Side-chain substitutions in a minibinder against a bacterial thioredoxin family protein

The site on this bacterial thioredoxin family protein poses a problem of fit: a binder must cover flexible, nonpolar methionines and a leucine, spread over a helix and a loop, while accommodating the glutamates beside them. All structures and outcomes here are predictions from modeled complexes, and none is measured.

Target sequence: MKISIYGGGCKNCQTLYENTQRAVSELGIDCEIEKITDMEKIMEAGVMLTPAFAIDGEIKFSQKVPGADELKKIISQAS

Starting binder, 82 residues: SLRRLKRLFVRVMRKLQEVLDGNDDALDDLISVTRELKKYFDEVVKKGEYKNDPEFIKLREFYIKLIKIAEEVIEEKIKANN

The predicted pose of the binder on its target:
């Protein structure tokens, strides 16, 4: 499982990254989390607005900063 | 090269995000850079240099969506200021 967080250095983007790290740690799963800050790569991924959150290349949401508890639900539902 | 086009996309995306985050000071910049992108994109299309380039085909798809969002946000913000 690979989580991608798209964001060009905004505060909300950093908060989403930190919440995701906490959620993965609390789930106790082996999950790669990557932070994508290059705006050209963000554009090439089809992401227009940041932050955006993807699991295995599928965008789950954008412009939201869910807390760790909500992220655990989203991550668990992605199988 | 498509570098200038991509730089204009990034500039629009940044200003669009600033306006959506509530930075109304960015609205004039968003209007200006969106107009610049549209002008340059039209020039690139007219030249036809990249018409069969797979990267350009993807950028054109992105352009259509990005411009639609940017113009809707601009229109909404202008109405809200009245």
């Amino acid at each position: 499982m690979k989580i991608s967080i798209y964001g060009g250095g905004c505060k909300n983007c950093q908060t989403l990254y930190e919440n995701t790290q906490r959620a993965v740690s609390e789930l106790g799963i082996d999950c790669e989390i990557e932070k994508i800050t290059d705006m050209e790569k963000i554009m090439e991924a089809g992401v227009m607005l940041t932050p955006a959150f993807a699991i295995d290349g599928e965008i789950k949401f954008s412009q939201k900063v869910p807390g760790a508890d909500e992220l655990k639900k989203i991550i668990s539902q992605a199988s | 090269s498509l570098r200038r086009l991509k730089r204009l996309f990034v500039r629009v995306m940044r200003k669009l995000q600033e306006v959506l985050d509530g930075n109304d000071d960015a609205l004039d910049d968003l209007i200006s850079v969106t107009r610049e992108l549209k002008k340059y994109f039209d020039e690139v299309v007219k030249k036809g240099e990249y018409k069969n380039d797979p990267e350009f085909i993807k950028l054109r798809e992105f352009y259509i969506k990005l411009i639609k969002i940017a113009e809707e946000v601009i229109e909404e913000k202008i109405k809200a200021n009245n």

The binder's first and third helices face the target's helical M39, E40 and M43 and the loop from G46 to T50. Each variant is built from, and compared with, the best design so far, called the incumbent. Substitutions are always in the binder.

V10I+R14E ranks level with the starting design, which remains the incumbent. Both positions lie in the first helix, against target M39. Isoleucine keeps the contact made by valine, whereas glutamate only grazes the methionine that arginine lay against. The substitutions may each matter little, or they may offset one another.

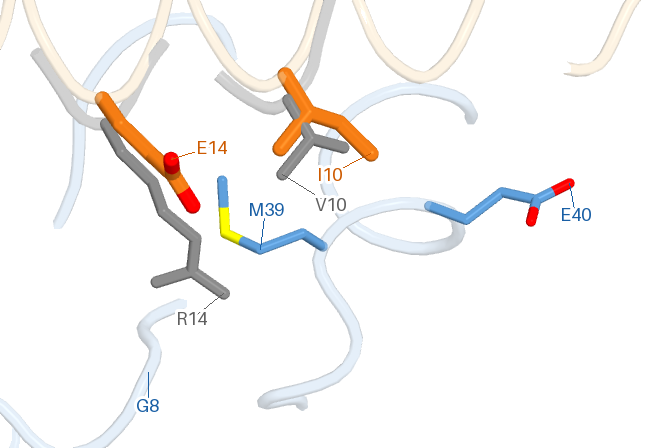
V10I+R14E near target G8, M39 and E40, with old side chains in gray, new ones in orange and target residues in blue. Only one of the repeated predictions is pictured each time, with dashes for its possible hydrogen bonds; the description keeps to bonds found in a majority of the models.

K6L scores below the incumbent. In the first helix, K6 forms salt bridges with target E40 and E44 and rests against E40 and M43. With leucine, the complex cannot be modeled with confidence. Leucine offers hydrocarbon but no positive charge, which suggests that this acidic edge favors a charged partner.

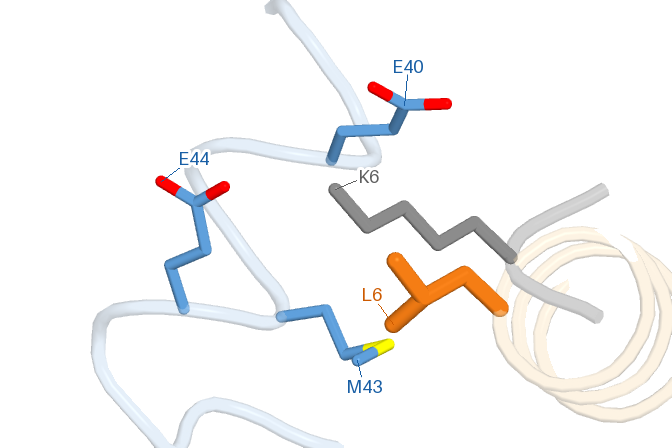
K6L beside target E40, M43 and E44.

M13L+L59R is inferior by the score. In the first helix, L13 retains target M39 and M48 but exchanges M43 for I42. In the third, R59 leaves M43 for E44. Binder F9, Q17 and D21 gain contacts, while R14 and L16 lose theirs and Q17 loses its hydrogen bond to the target backbone. Uncovering M43 from two sides is a plausible cost.

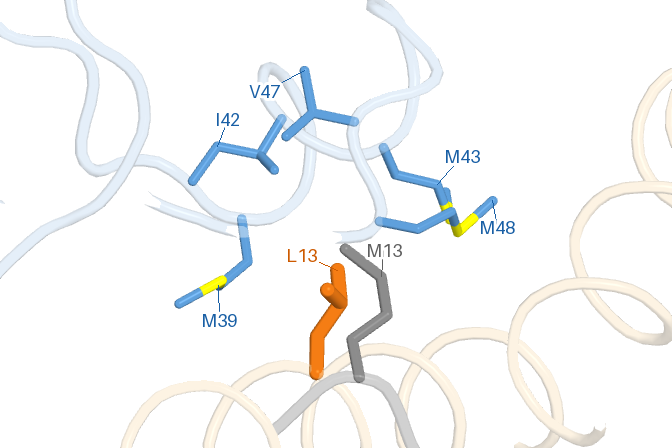
M13L among target M39, I42, M43, V47 and M48.

K6Q+F9Y ranks far lower than the incumbent, and its placement on the target is uncertain. Glutamine cannot form the salt bridges of K6, and tyrosine adds a hydroxyl to the first-helix ring that lay against target M43. Either change could be responsible.

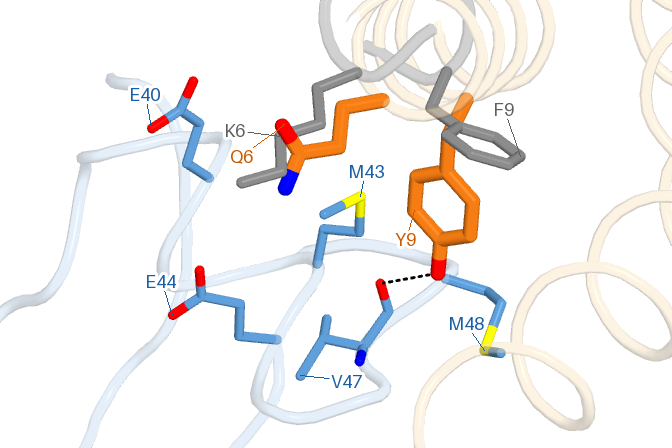
K6Q+F9Y near target E40, M43, E44, V47 and M48.

V10I+I69L is computed to be favorable and becomes the incumbent. I10 meets target M39, as valine did. In the third helix, L69 reaches both M48 and L49, where isoleucine reached only M48. Leucine branches farther from the backbone and may cover this nonpolar loop better, although neither substitution is tested alone.

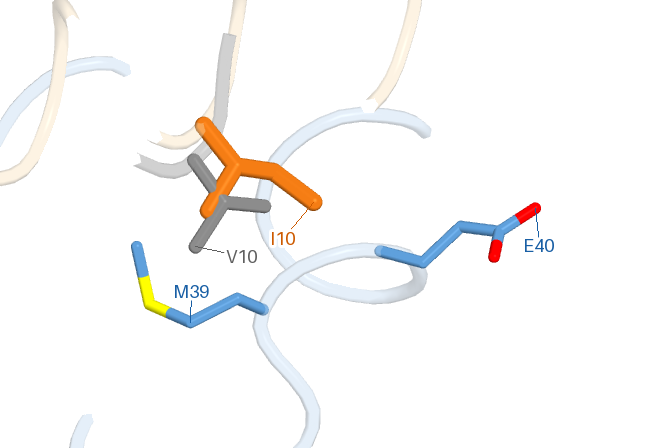
V10I beside target M39 and E40.

R14T+L66A is expected to be a much weaker binder, and no reliable binding geometry emerges. In the incumbent, R14 lies along target M39 and L66, in the third helix, touches M48. Both replacements are shorter, so the pair probably withdraws cover from two methionines at once.

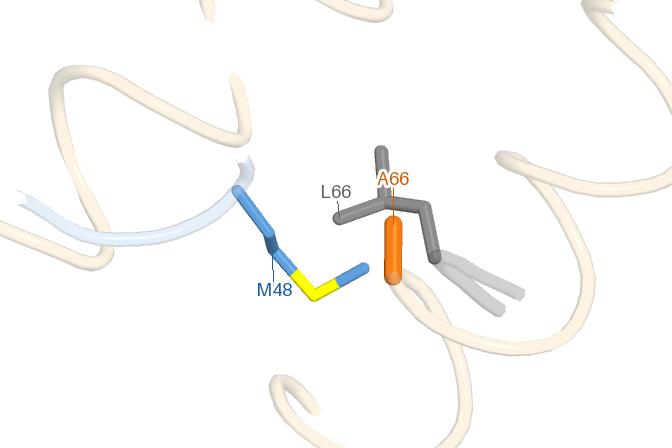
L66A next to target M48.

F62M+L66M scores below the incumbent. From the third helix, F62 spans target M43, G46, V47 and M48, but methionine reaches only the first two. M66 keeps its contact with M48, while binder L69 loses that contact. A flexible chain may be a poor replacement for a broad ring where the target's helix gives way to its loop.

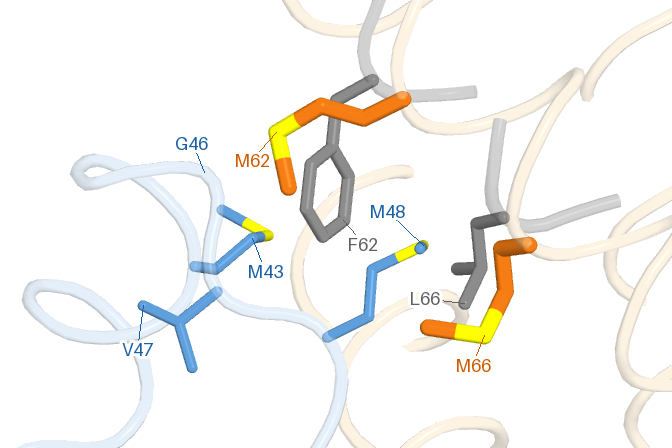
F62M+L66M against target M43, G46, V47 and M48.

M13N+K65F is computed to be strongly unfavorable, with no dependable model of the complex. Asparagine puts a short, polar amide where M13 lay among the target's methionines. Phenylalanine puts a rigid ring where K65, in the third helix, lay against M48. Burying the amide could be costly, but the ring may also contribute.

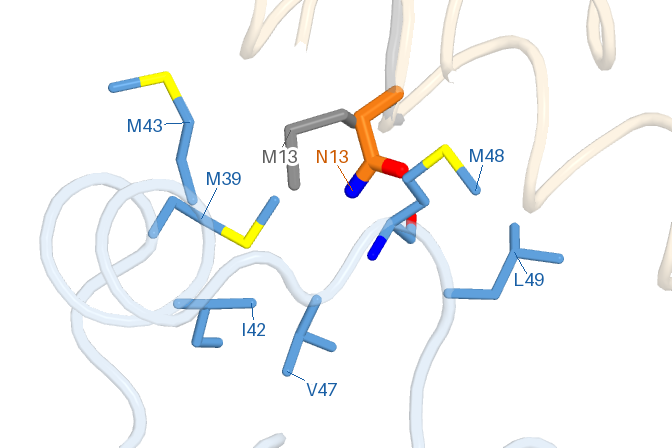
M13N, with the variant laid onto the earlier design's pose, among target M39, I42, M43, V47, M48 and L49.

F9I is superior by the score and is carried forward. Isoleucine touches target M43, as phenylalanine did. Elsewhere, binder Q17 gains a hydrogen bond to T50, and binder E55 no longer sits near the like charge of target E44. The smaller side chain may let the helices settle more comfortably, so the benefit could be indirect.

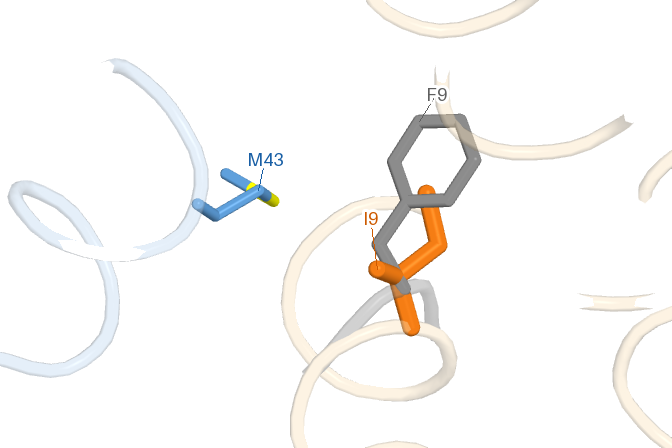
F9I against target M43.

K6E+L66M ranks lower than the incumbent. E6 still touches target M43, but the salt bridge to E40 gives way to two neighboring negative charges. M66 makes only marginal contact with M48. Repulsion would fit the earlier result for K6L, though the looser contact at 66 may share the cost.

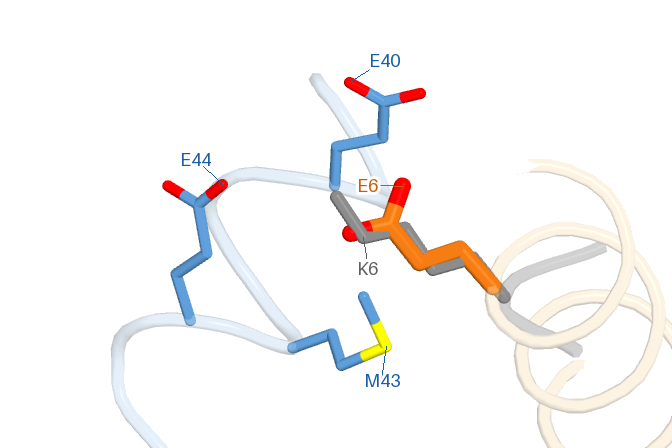
K6E near target E40, M43 and E44.

K65G leaves the score essentially unchanged and is not retained. Glycine gives up almost all of the contact between lysine and target M48. That contact therefore seems dispensable, perhaps because binder F62, L66 and L69 also surround this methionine.

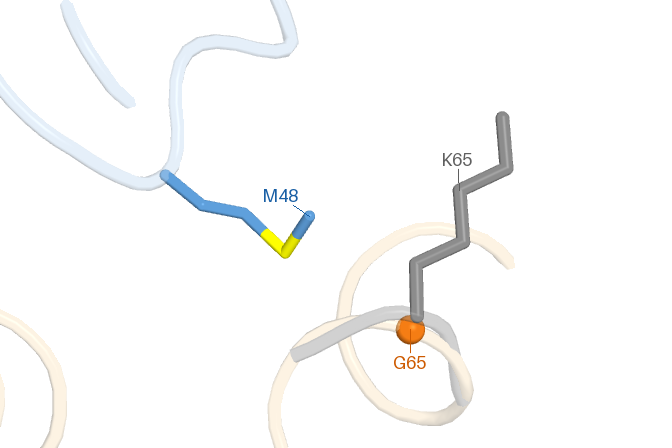
K65G beside target M48.

L20V+V73T scores above the incumbent and replaces it. V20, in the first helix, preserves leucine's contact with target L49 using a smaller side chain. Position 73, in the third helix, has no persistent contact with the target as either valine or threonine. The contacts do not explain the gain.

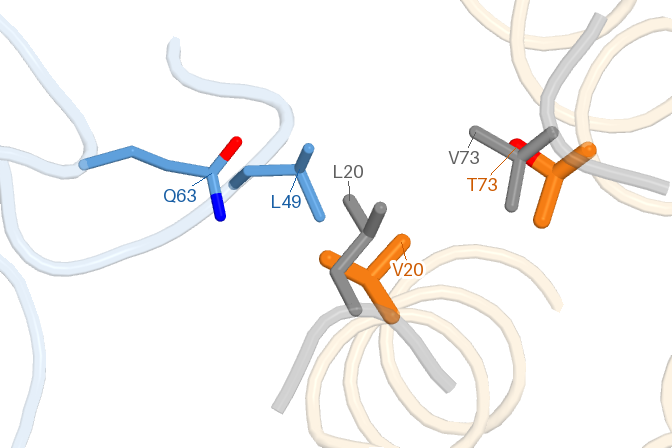
L20V+V73T with target L49 and Q63.

L16Y+Q17H is far inferior by the score. In the first helix, Y16 still touches target L49, but H17 trades glutamine's hydrogen bonds to T50 for one to the backbone of M48. Binder V20 and L69 lose L49, and L66 loses M48. The bulkier ring and the relocated hydrogen bond may together unseat the target loop.

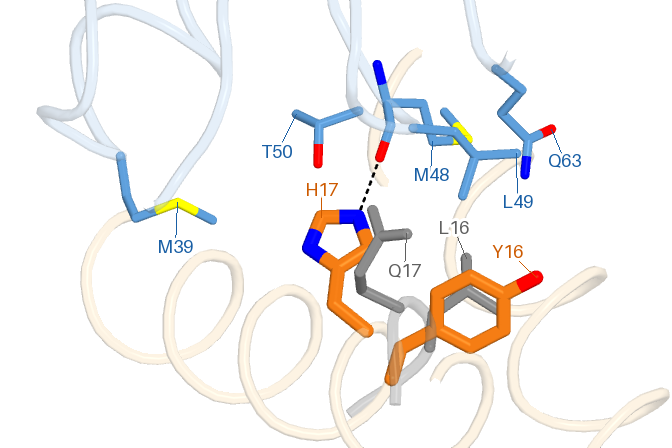
L16Y+Q17H near target M39, M48, L49, T50 and Q63.

L66W ranks far below the incumbent. Tryptophan maintains contact with target M48, but binder F62 loses V47 and M48 and picks up E44, while K6 loses M43. The large indole apparently displaces its neighbors, so keeping one nonpolar contact comes at the expense of several others.

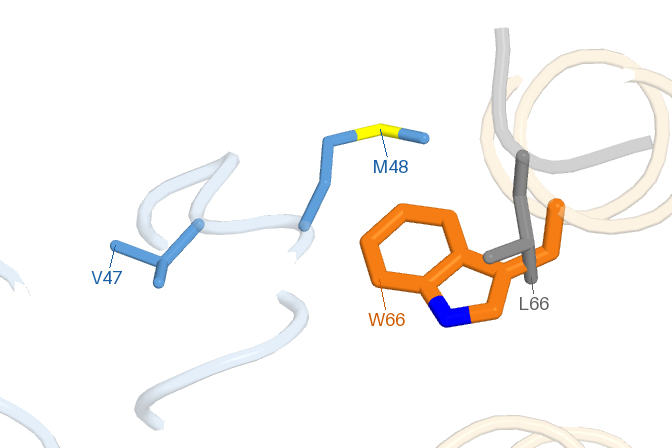
L66W beside target V47 and M48.

K6W+M13F is predicted to bind much more weakly. W6 touches target M39, E40 and M43 but forms no salt bridge. F13 keeps M39 and reaches I42, M48 and T50, while leaving M43. Binder R14 loses M39, and F62 loses G46 and V47. The rings' added reach evidently does not make up for the lost charge and disturbed packing.

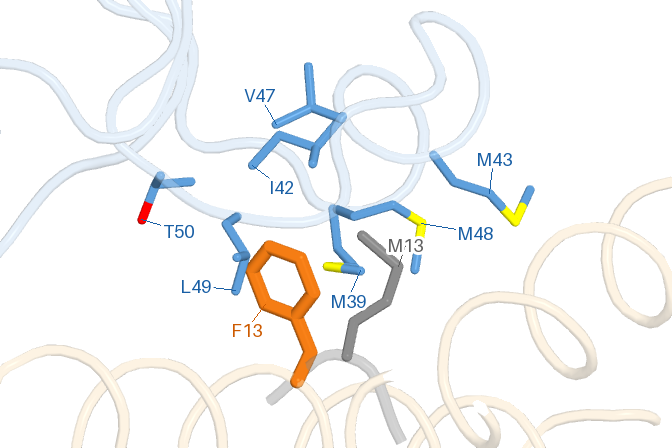
M13F among target M39, I42, M43, V47, M48, L49 and T50.

L16M+K58R scores about the same as the incumbent, which stays in place. M16 touches target M48 as well as L49, where leucine met only L49. Position 58, in the third helix, stays positive and makes no lasting contact with the target. The extra nonpolar contact brings no evident benefit in this pair.

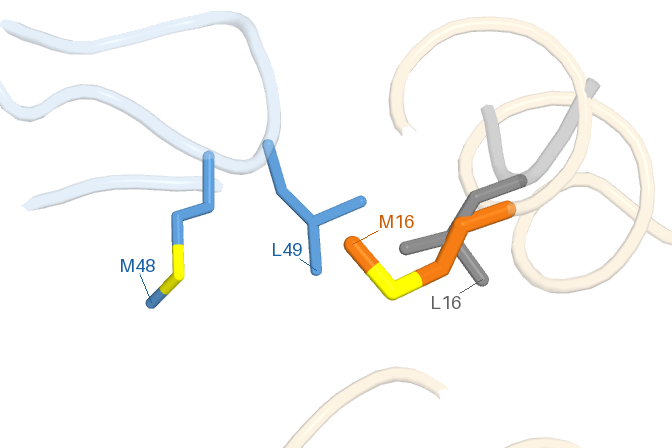
L16M against target M48 and L49.

The best design overall carries F9I+V10I+L20V+I69L+V73T. It ranks far higher than the starting design, and its interface is predicted with confidence.

Final binder: SLRRLKRLIIRVMRKLQEVVDGNDDALDDLISVTRELKKYFDEVVKKGEYKNDPEFIKLREFYIKLIKLAEETIEEKIKANN

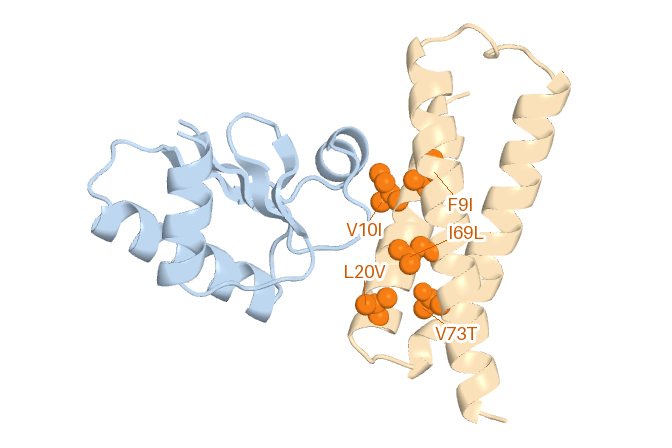
The final complex, with the target in pale blue, the binder in pale orange and side chains that differ from the start as orange spheres.

For this target, the predictions favor nonpolar side chains of moderate size over the methionines and L49. Binder I9, M13 and L59 cover target M43, with isoleucine preferred to phenylalanine at 9, while I10, M13 and R14 cover M39. L66 and L69 meet M48, and L16, V20 and L69 meet L49. The one aromatic ring in the interface is F62, which bridges M43 and the loop. Two polar contacts complete the favored arrangement: a positive K6 paired with target E40, and Q17 hydrogen-bonded to T50. Position 65 tolerates loss of its side chain, and 16 appears to accept methionine.

The predictions disfavor leucine at 6 and tryptophan at 66, each tested alone. Evidence from paired substitutions also argues against other neutral or acidic residues at 6, replacing M13 or F62, shortening R14 and L66 together, and placing rings at 16 and 17. The modeled site favors side chains that fit without displacing their neighbors, with the salt bridge and hydrogen bonds kept intact.